# Minibinder variants against phosphopantetheine adenylyltransferase

Target, phosphopantetheine adenylyltransferase: MARFSVVATGGTFDEIHAGHIALLQKAFEVGQKVIIGVSSDEFAYKNKGKKLNYDFEQRVQNLRKTIKAEFGDVDYVIAKLDNHFGPAVTTGDVQALVASSETQSKGGLLNEIRAEKGLKPVQVIAVDLVKAEDGQPISSSRIRRGEIDKQGRLLKDDSRGLNNS

Starting binder: GLEEEYRLEDDLEAAAKKGKSFKEIKKKMRAFFKALQSYLLANKDKLGLTEEEAMKEYEANMVMAAVAFFVLSSDN

In silico complex, binder last:
């Protein structure tokens, strides 16, 4: 039985790769229901300045297809991340946040603010970044540039040495 | 508005990568959560929520708002 009734995780999910799978695998392992935040186009573009390969609807469709293929019939909902707090639909009490180890410290800030309001802490569960063949993290940007595939295999001579997360 | 807060959070995340303090990040995060609480309470009737339900949504959406902040600094 999973440790938590409801867990949250999220990302942009433009080029879905082994790092995203590791994140989702942990979320479904520890949560009975997973709330997956997905960046809107406006949120991702304005906030990161990145040109994505897929729009929001395509990224959600690709995400659902990947989840079905990798995990089968699991209980989850997708929440749009934008300037308007995503969907207004109730998500229930979220007990844990599944995040990459790079962002884990920001979970501490969340819990400091929750404590000020008399709220229980949210458990923060870190997932290590998955490394490509060259020992650098897999990232959507490296995939978009054609340096690696979604499993982190090197694709071209010019893919070595880039530092992207 | 909330768009202004998200833009300021982008600037704060970039500044944090340049060595600005977590104190500034926490301040912006707190302001964002206050805006979220105010939004949910002001709109509870349109959303079909009681005040108690709106506060539960606020608590749940604090976590999703934090996810949004984490995504700002991630390539995923």
């Amino acid at each position: 039985m999973a440790r938590f009734s409801v867990v949250a995780t999220g990302g942009t999910f433009d080029e879905i790769h082994a790092g995203h799978i590791a994140l989702l695998q942990k979320a479904f392992e520890v949560g009975q229901k997973v709330i997956i935040g997905v960046s809107s186009d406006e949120f991702a573009y304005k906030n990161k300045g990145k040109k994505l390969n897929y729009d929001f609807e395509q990224r959600v469709q690709n995400l659902r297809k990947t989840i079905k293929a990798e995990f089968g019939d699991v209980d989850y909902v997708i929440a749009k991340l934008d300037n308007h707090f995503g969907p207004a639909v109730t998500t229930g009490d979220v007990q844990a946040l599944v995040a990459s180890s790079e962002t884990q410290s920001k979970g501490g800030l969340l819990n400091e603010i929750r404590a000020e309001k008399g709220l229980k802490p949210v458990q923060v569960i870190a997932v290590d970044l998955v490394k490509a063949e060259d020992g650098q993290p897999i990232s959507s940007s490296r995939i978009r540039r054609g340096e690696i595939d979604k499993q982190g295999r090197l694709l071209k001579d010019d893919s070595r040495g880039l530092n992207n997360s | 508005g909330l768009e202004e807060e998200y833009r300021l959070e982008d600037d704060l995340e970039a500044a944090a990568k340049k060595g600005k303090s977590f104190k500034e990040i926490k301040k912006k995060m707190r302001a964002f959560f206050k805006a979220l609480q105010s939004y949910l309470l002001a709109n509870k009737d349109k959303l079909g929520l009681t005040e108690e339900e709106a506060m539960k949504e606020y608590e749940a959406n604090m976590v999703m708002a934090a996810v949004a902040f984490f995504v700002l600094s991630s390539d995923n």

All structures and binding outcomes here are predictions from modelled complexes, not measurements.

## Helix 3 and the start of helix 1

Carrying V71S, the binder is predicted to bind about as well as the starting design, which remains the reference (the best design so far, on which each mutant is built). In helix 3, Val71 rests on target Gly10 and Gly11 and makes a backbone hydrogen bond to target Lys48. The smaller serine only grazes the glycines and loses that bond, at no evident cost.

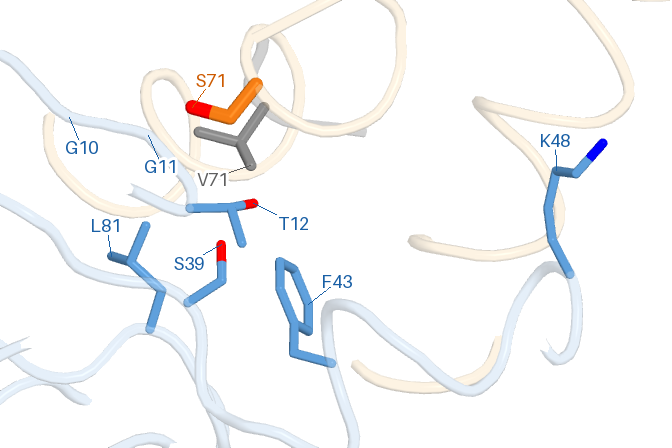
V71S near target Gly10, Gly11 and Lys48, with the old side chain gray, the new one orange and target residues blue. Each close-up shows one of several predicted models, with close polar atoms joined by dashes; the text goes by what most predictions agree on, which may be fewer bonds.

Our calculations indicate that E3D is neutral toward complex formation. Glu3, early in binder helix 1, leans on target Asn83, while the shorter aspartate finds no lasting partner. That contact appears dispensable, and the reference stays.

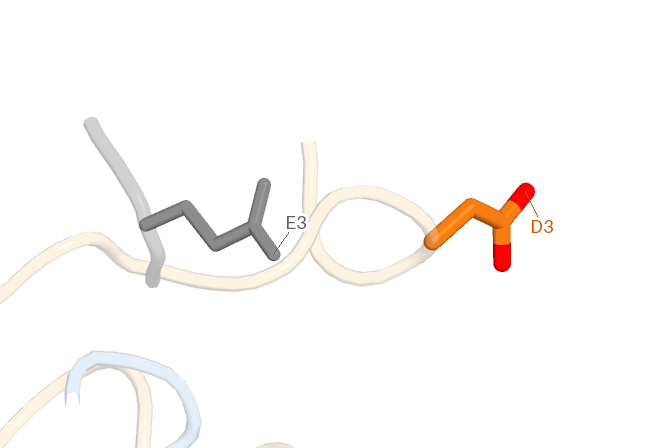
E3D, with the old binder laid onto the new pose and no target residue close enough to draw.

The V67L mutant is expected to perform like the reference, which is retained. Val67 in helix 3 lies against target Thr9 and Gly10, and leucine additionally reaches target Leu81 and Leu97. There seems to be room for a larger hydrophobic group, but filling it brings no clear gain.

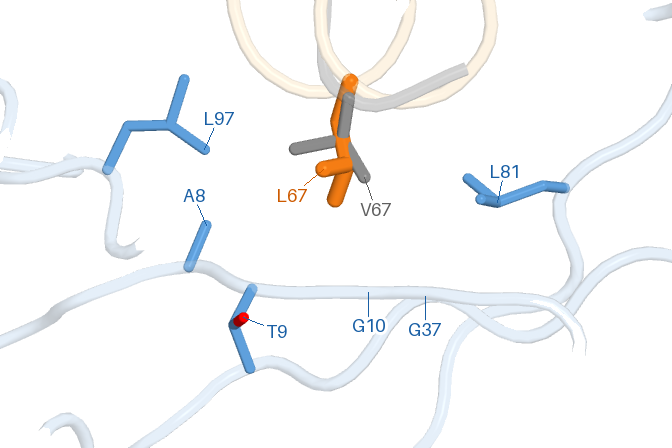
V67L among target Thr9, Gly10, Leu81 and Leu97.

## The tail and the charged contacts

Together, F69A and N76S make the binder's predicted binding worse, and neither swap is kept. Binder position 69 in helix 3 has no stable contact before or after. At the tail's tip, Asn76 pairs its backbone with those of target Thr12 and Phe13 and also engages His20. Serine loses these bonds, and the pose shifts. A loosened tail is a plausible cause, though the swaps are not separated.

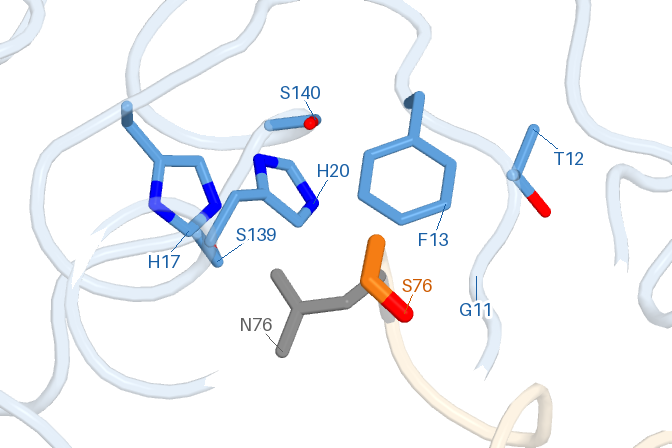
N76S beside target Thr12, Phe13, His20 and Ser140.

With K26I and A68Y, the binder is predicted to bind worse than the reference, so both are dropped. Lys26 in helix 2 forms salt bridges with target Glu112 and Glu116, whereas uncharged isoleucine touches only target Leu109. In helix 3, Tyr68 keeps alanine's contacts with target Phe43 and Leu81 and adds Asp82. Either the lost charge pairing or the added bulk could be responsible.

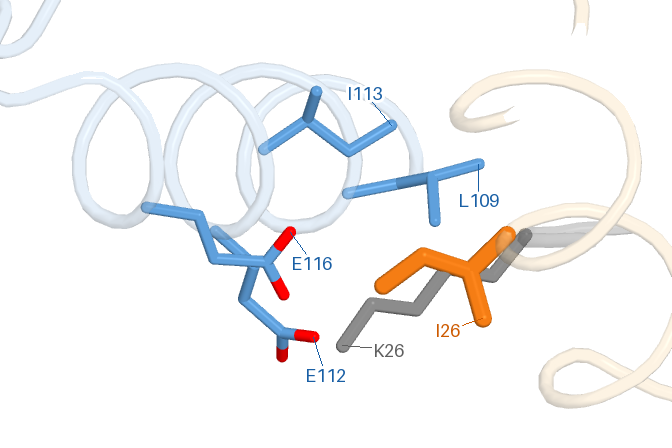
K26I facing target Leu109, Glu112, Ile113 and Glu116.

The calculations show Y58D with D75T disfavoring the complex, and the reference stands. In helix 3, Asp58 replaces tyrosine's packing against target Lys117 with a salt bridge. In the tail, Asp75 pairs with target Lys50 and Arg144 and hydrogen-bonds to Ser139 and Ser141, while threonine bonds to target Glu102 instead. Losing a carboxylate so well matched to this basic, polar patch may outweigh the new bridge.

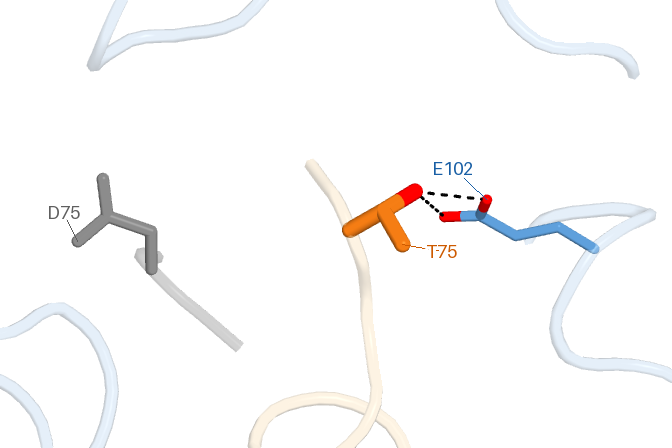
D75T and target Glu102, with the old binder laid onto the new pose.

## Helix 1, the helix 3 alanines and the tail's tip

Assessed together, E3L and Y6H give predicted binding on a par with the reference and are not carried forward. Binder Leu3 gives up the contact with target Asn83, and position 6, also in helix 1, has no settled partner as tyrosine or histidine. This end of the helix seems to contribute little in this pose.

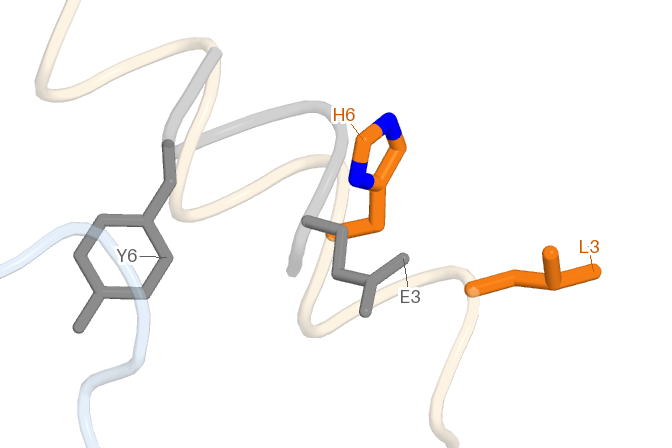
E3L and Y6H, with the old binder overlaid on the new pose and no target residue near enough to show.

Swapping in E13D and A60L leaves computed binding about the same, so the reference holds. Binder position 13 in helix 1 has no steady partner either way. In helix 3, Leu60 reaches target Ile35 and Val89, which alanine does not. However, the pose moves and binder Asp75 loses its hydrogen bond to target Ser141, possibly offsetting the new hydrophobic contact.

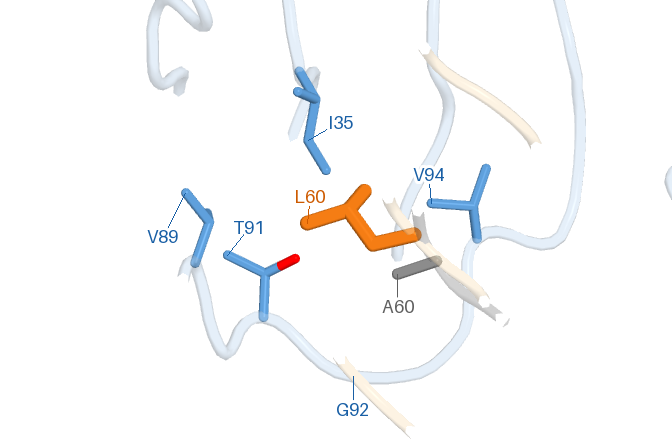
A60L near target Ile35, Val89 and Val94.

Carrying E3H and A66W, the binder is expected to bind like the reference, and neither swap is adopted. Binder His3 lets go of target Asn83. Ala66 in helix 3 touches target Leu110, and tryptophan spreads onto Lys106 and Leu109 as well. Meanwhile binder Phe33 loses target Leu110, so the large ring may mostly redistribute the packing.

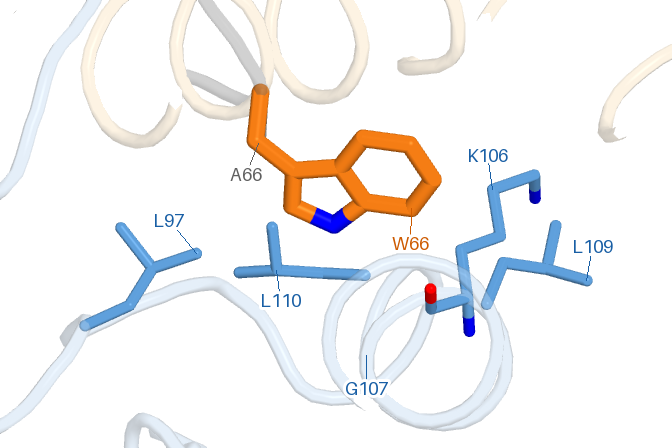
A66W against target Lys106, Leu109 and Leu110.

Our calculations find A60Q with N76Y neutral for binding, leaving the reference unchanged. Unlike alanine, binder Gln60 hydrogen-bonds to target Asp93 and the Gly92 backbone. Binder Tyr76 preserves the backbone bonds to target Thr12, Phe13 and His20 and adds packing that includes His17, Leu23 and Leu129. The tip apparently accepts a large ring, although helix 2 sheds some contacts in this mutant.

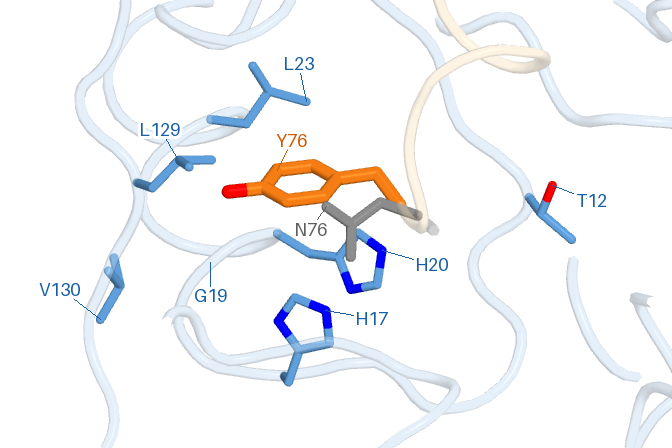
N76Y among target His17, His20, Leu23 and Leu129.

## Along the target helix from Ser105 to Lys117

The mutant with F22D and F70M is predicted to outperform the reference by a wide margin and takes its place. In helix 2, Phe22 lies on target Ser105 and Leu109; aspartate keeps Leu109 and forms a salt bridge with target Lys106. In helix 3, Met70 retains phenylalanine's contacts with target Leu97, Thr103 and Lys106, trading Gly107 for Ala99. Charge pairing and a more flexible hydrophobic chain may both help, but neither swap is tested alone.

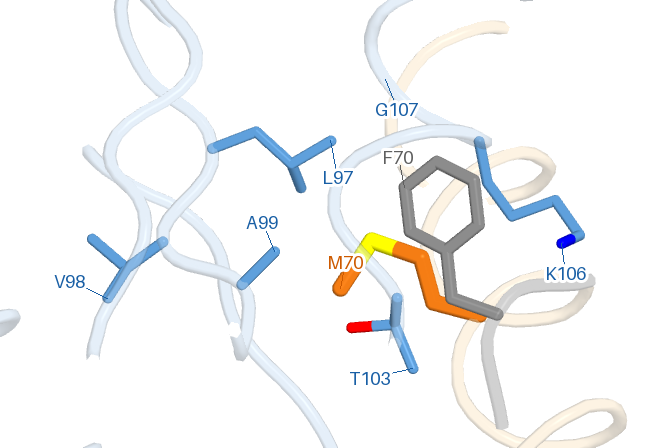
F70M beside target Leu97, Ala99, Thr103 and Lys106.

Adding L12Y and F33W makes modelled binding worse, and the pair is discarded. Tyr12 in helix 1 meets target Phe43 as leucine does, and Trp33 in helix 2 meets target Leu110 and Ile113 as phenylalanine does. Binder Met29 moves from target Leu110 to Ile113, which could reflect crowding, but the contacts offer no clear explanation.

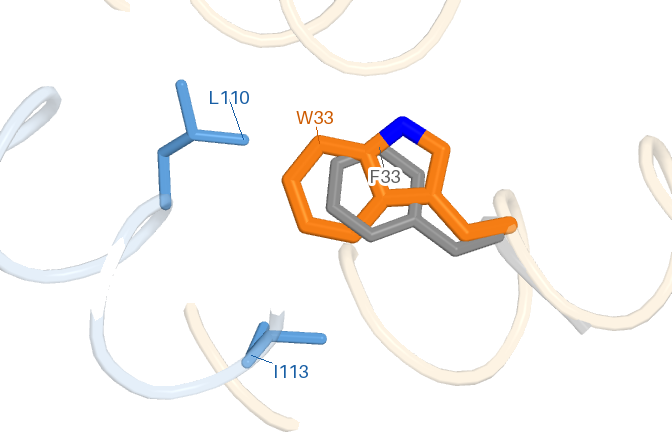
F33W against target Leu110 and Ile113.

With F33N and N76S, the binder is expected to bind less well than the reference, which stays. Polar Asn33 in the binder keeps target Ile113 but loses Leu110. Binder Ser76 again forfeits the backbone pairing with target Thr12 and Phe13, only brushing His20 and Ser140. The repeat casts suspicion on serine, although thinner hydrophobic cover from helix 2 could also matter.

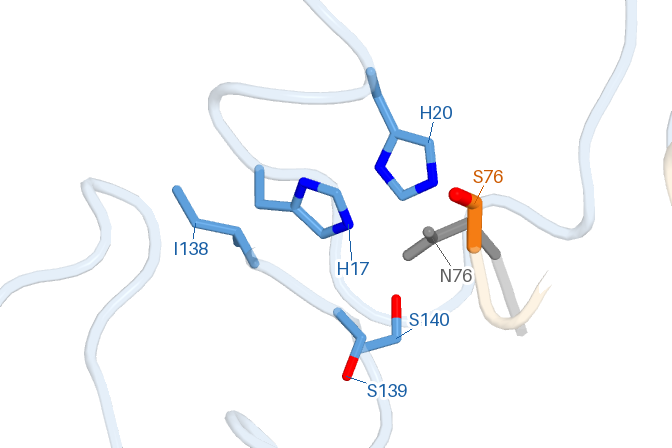
N76S near target His17, His20 and Ser140.

By our calculations, Y39L with M62V disfavors complex formation, so neither is retained. Tyr39 in helix 2 skims target Phe85, and leucine makes no lasting contact. Met62 in helix 3 stretches across target Leu110, Arg114 and Leu119, whereas short, branched valine scarcely reaches Leu110. That lost packing looks the likelier cause.

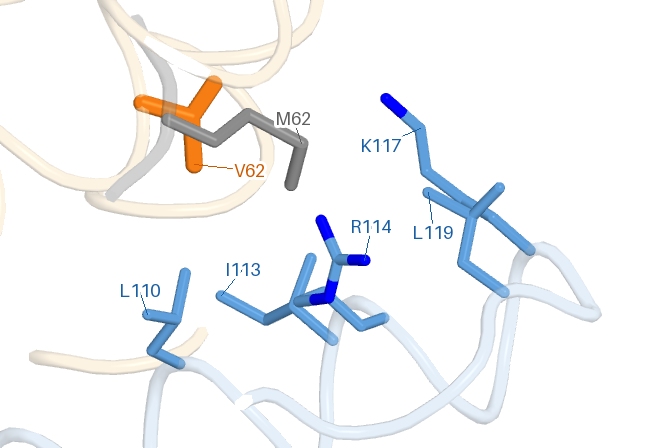
M62V facing target Leu110, Arg114 and Leu119.

## Around target Phe43

Assessed as a pair, L12R and L72P underperform the reference in the prediction and are set aside. Binder Leu12 rests on target Phe43, a contact that arginine loses. Leu72 in helix 3 sits against target Phe43 and Asn47, with a backbone hydrogen bond to the latter; proline meets target Thr103 instead, in a shifted pose. Lacking a backbone NH, proline may also distort the helix end.

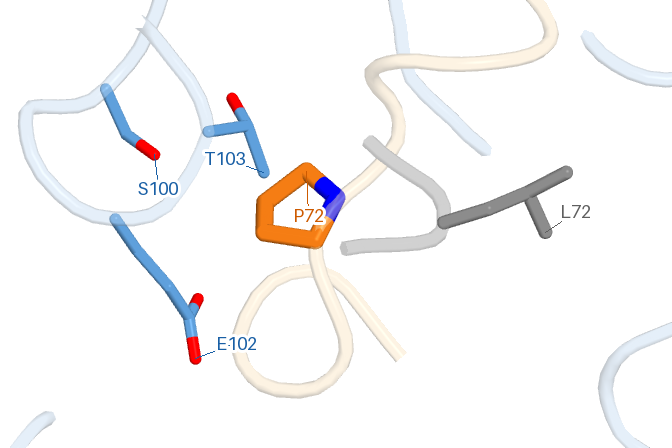
L72P near target Ser100, Glu102 and Thr103, with the old binder laid onto the new pose.

Introducing E13Y and K17G makes predicted binding far better, and this mutant becomes the reference. In helix 1, Glu13 has a salt bridge with target Lys46, which tyrosine exchanges for packing on target Phe43 and Asn83. Binder Lys17 has no stable partner, while glycine lightly touches target Asn47 and Lys48. Binder Glu9 also gains contacts with target His84 and Phe85. The added ring and the removal of a positive charge near target lysines may together seat helix 1 better.

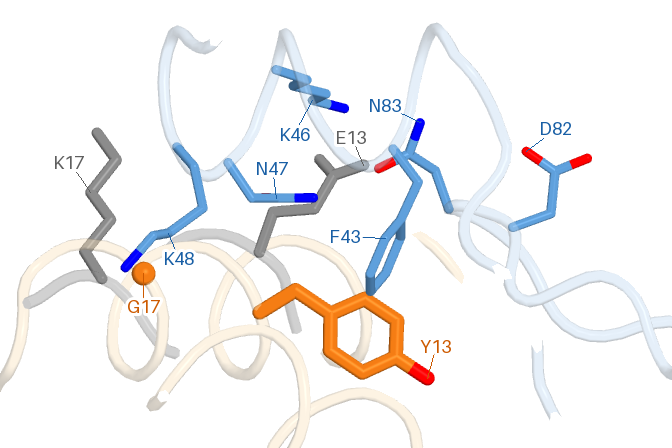
E13Y and K17G beside target Phe43, Lys46, Asn47, Lys48 and Asn83.

## The hydrophobic stretch of helix 3

Carrying M62F and V63S, the binder is predicted to bind worse than the reference, and both swaps are dropped. Binder Met62 touches target Leu110 and Leu119; phenylalanine keeps Leu119 but leaves Leu110 for Ile113 and Arg114. Binder Ser63 still meets target Val94, though with a polar group in place of valine's hydrocarbon. Binder Phe33 also loses target Leu110, so poorer cover of that leucine is one possible reason.

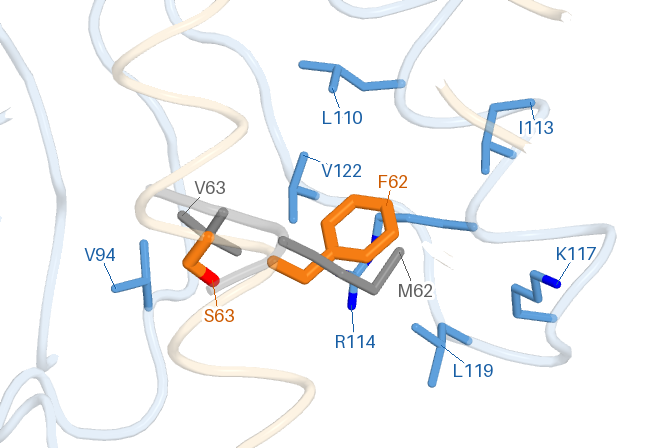
M62F and V63S among target Val94, Leu110, Ile113, Arg114 and Leu119.

Our calculations indicate that F69V favors complex formation, and it is carried forward. Either side chain at binder position 69 contacts target Lys106. The gains appear nearby: binder Asp22 hydrogen-bonds to target Ser105, binder Ile25 reaches target Lys106, and binder Met70 meets target Thr103. Valine may let these neighbors settle closer. Smaller is not necessarily better, since alanine here, combined with N76S in the starting design, fares worse.

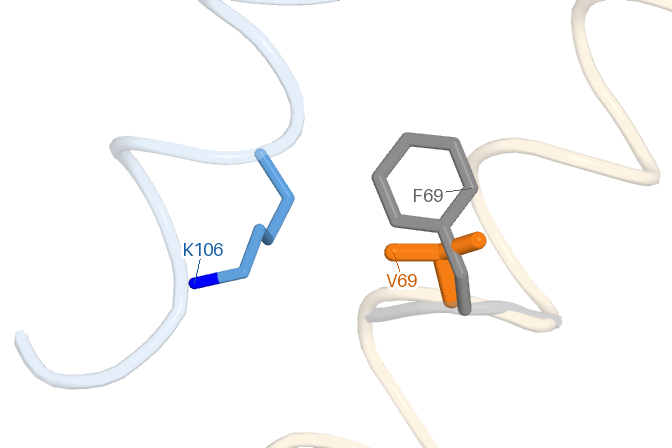
F69V next to target Lys106.

## The whole interface

The best design overall carries E13Y, K17G, F22D, F69V and F70M. It is predicted to bind far better than the start, and its interface is modelled with confidence.

Final binder: GLEEEYRLEDDLYAAAGKGKSDKEIKKKMRAFFKALQSYLLANKDKLGLTEEEAMKEYEANMVMAAVAVMVLSSDN

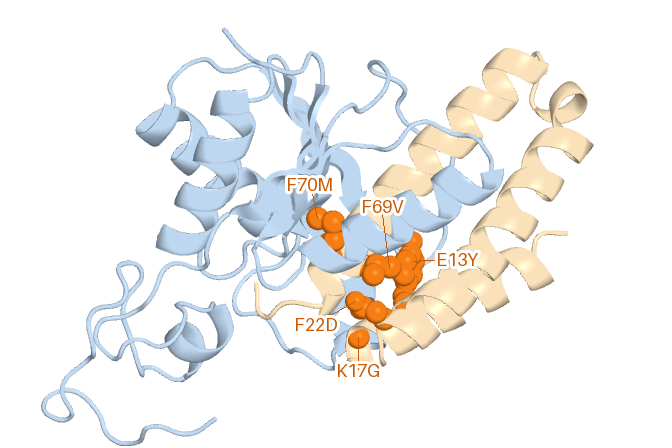
The final complex, with the target pale blue, the binder pale orange and side chains that differ from the start as orange spheres.

## What this target wants from a binder

Around target Lys106, the predictions favor an acidic side chain at binder position 22 together with flexible, hydrophobic methionine at 70, and valine over phenylalanine at 69. Near target Phe43 and Asn83, they favor tyrosine at binder position 13 together with glycine at 17. Of these, only the benefit of Val69 is isolated.

The models also favor keeping target Leu110 and Ile113 covered by a hydrophobic cluster of binder Met29, Phe33 and Met62, and target Phe43 covered by binder Leu72. Complementary charges flank this packing, with binder Lys26 facing target Glu112 and binder Asp75 facing target Lys50. The bridge from binder Lys26 to target Glu116 appears expendable. At binder position 76, asparagine or tyrosine preserves the backbone pairing with target Thr12 and Phe13.

In the binder, the predictions argue against serine at 76, threonine at 75, proline at 72, isoleucine at 26, tryptophan or asparagine at 33, and valine or phenylalanine at 62, though each is seen only alongside another swap. Larger side chains at 60, 66 and 67 add contacts without a predicted gain, so the models favor matching the target's local charge and shape over simply touching more of it.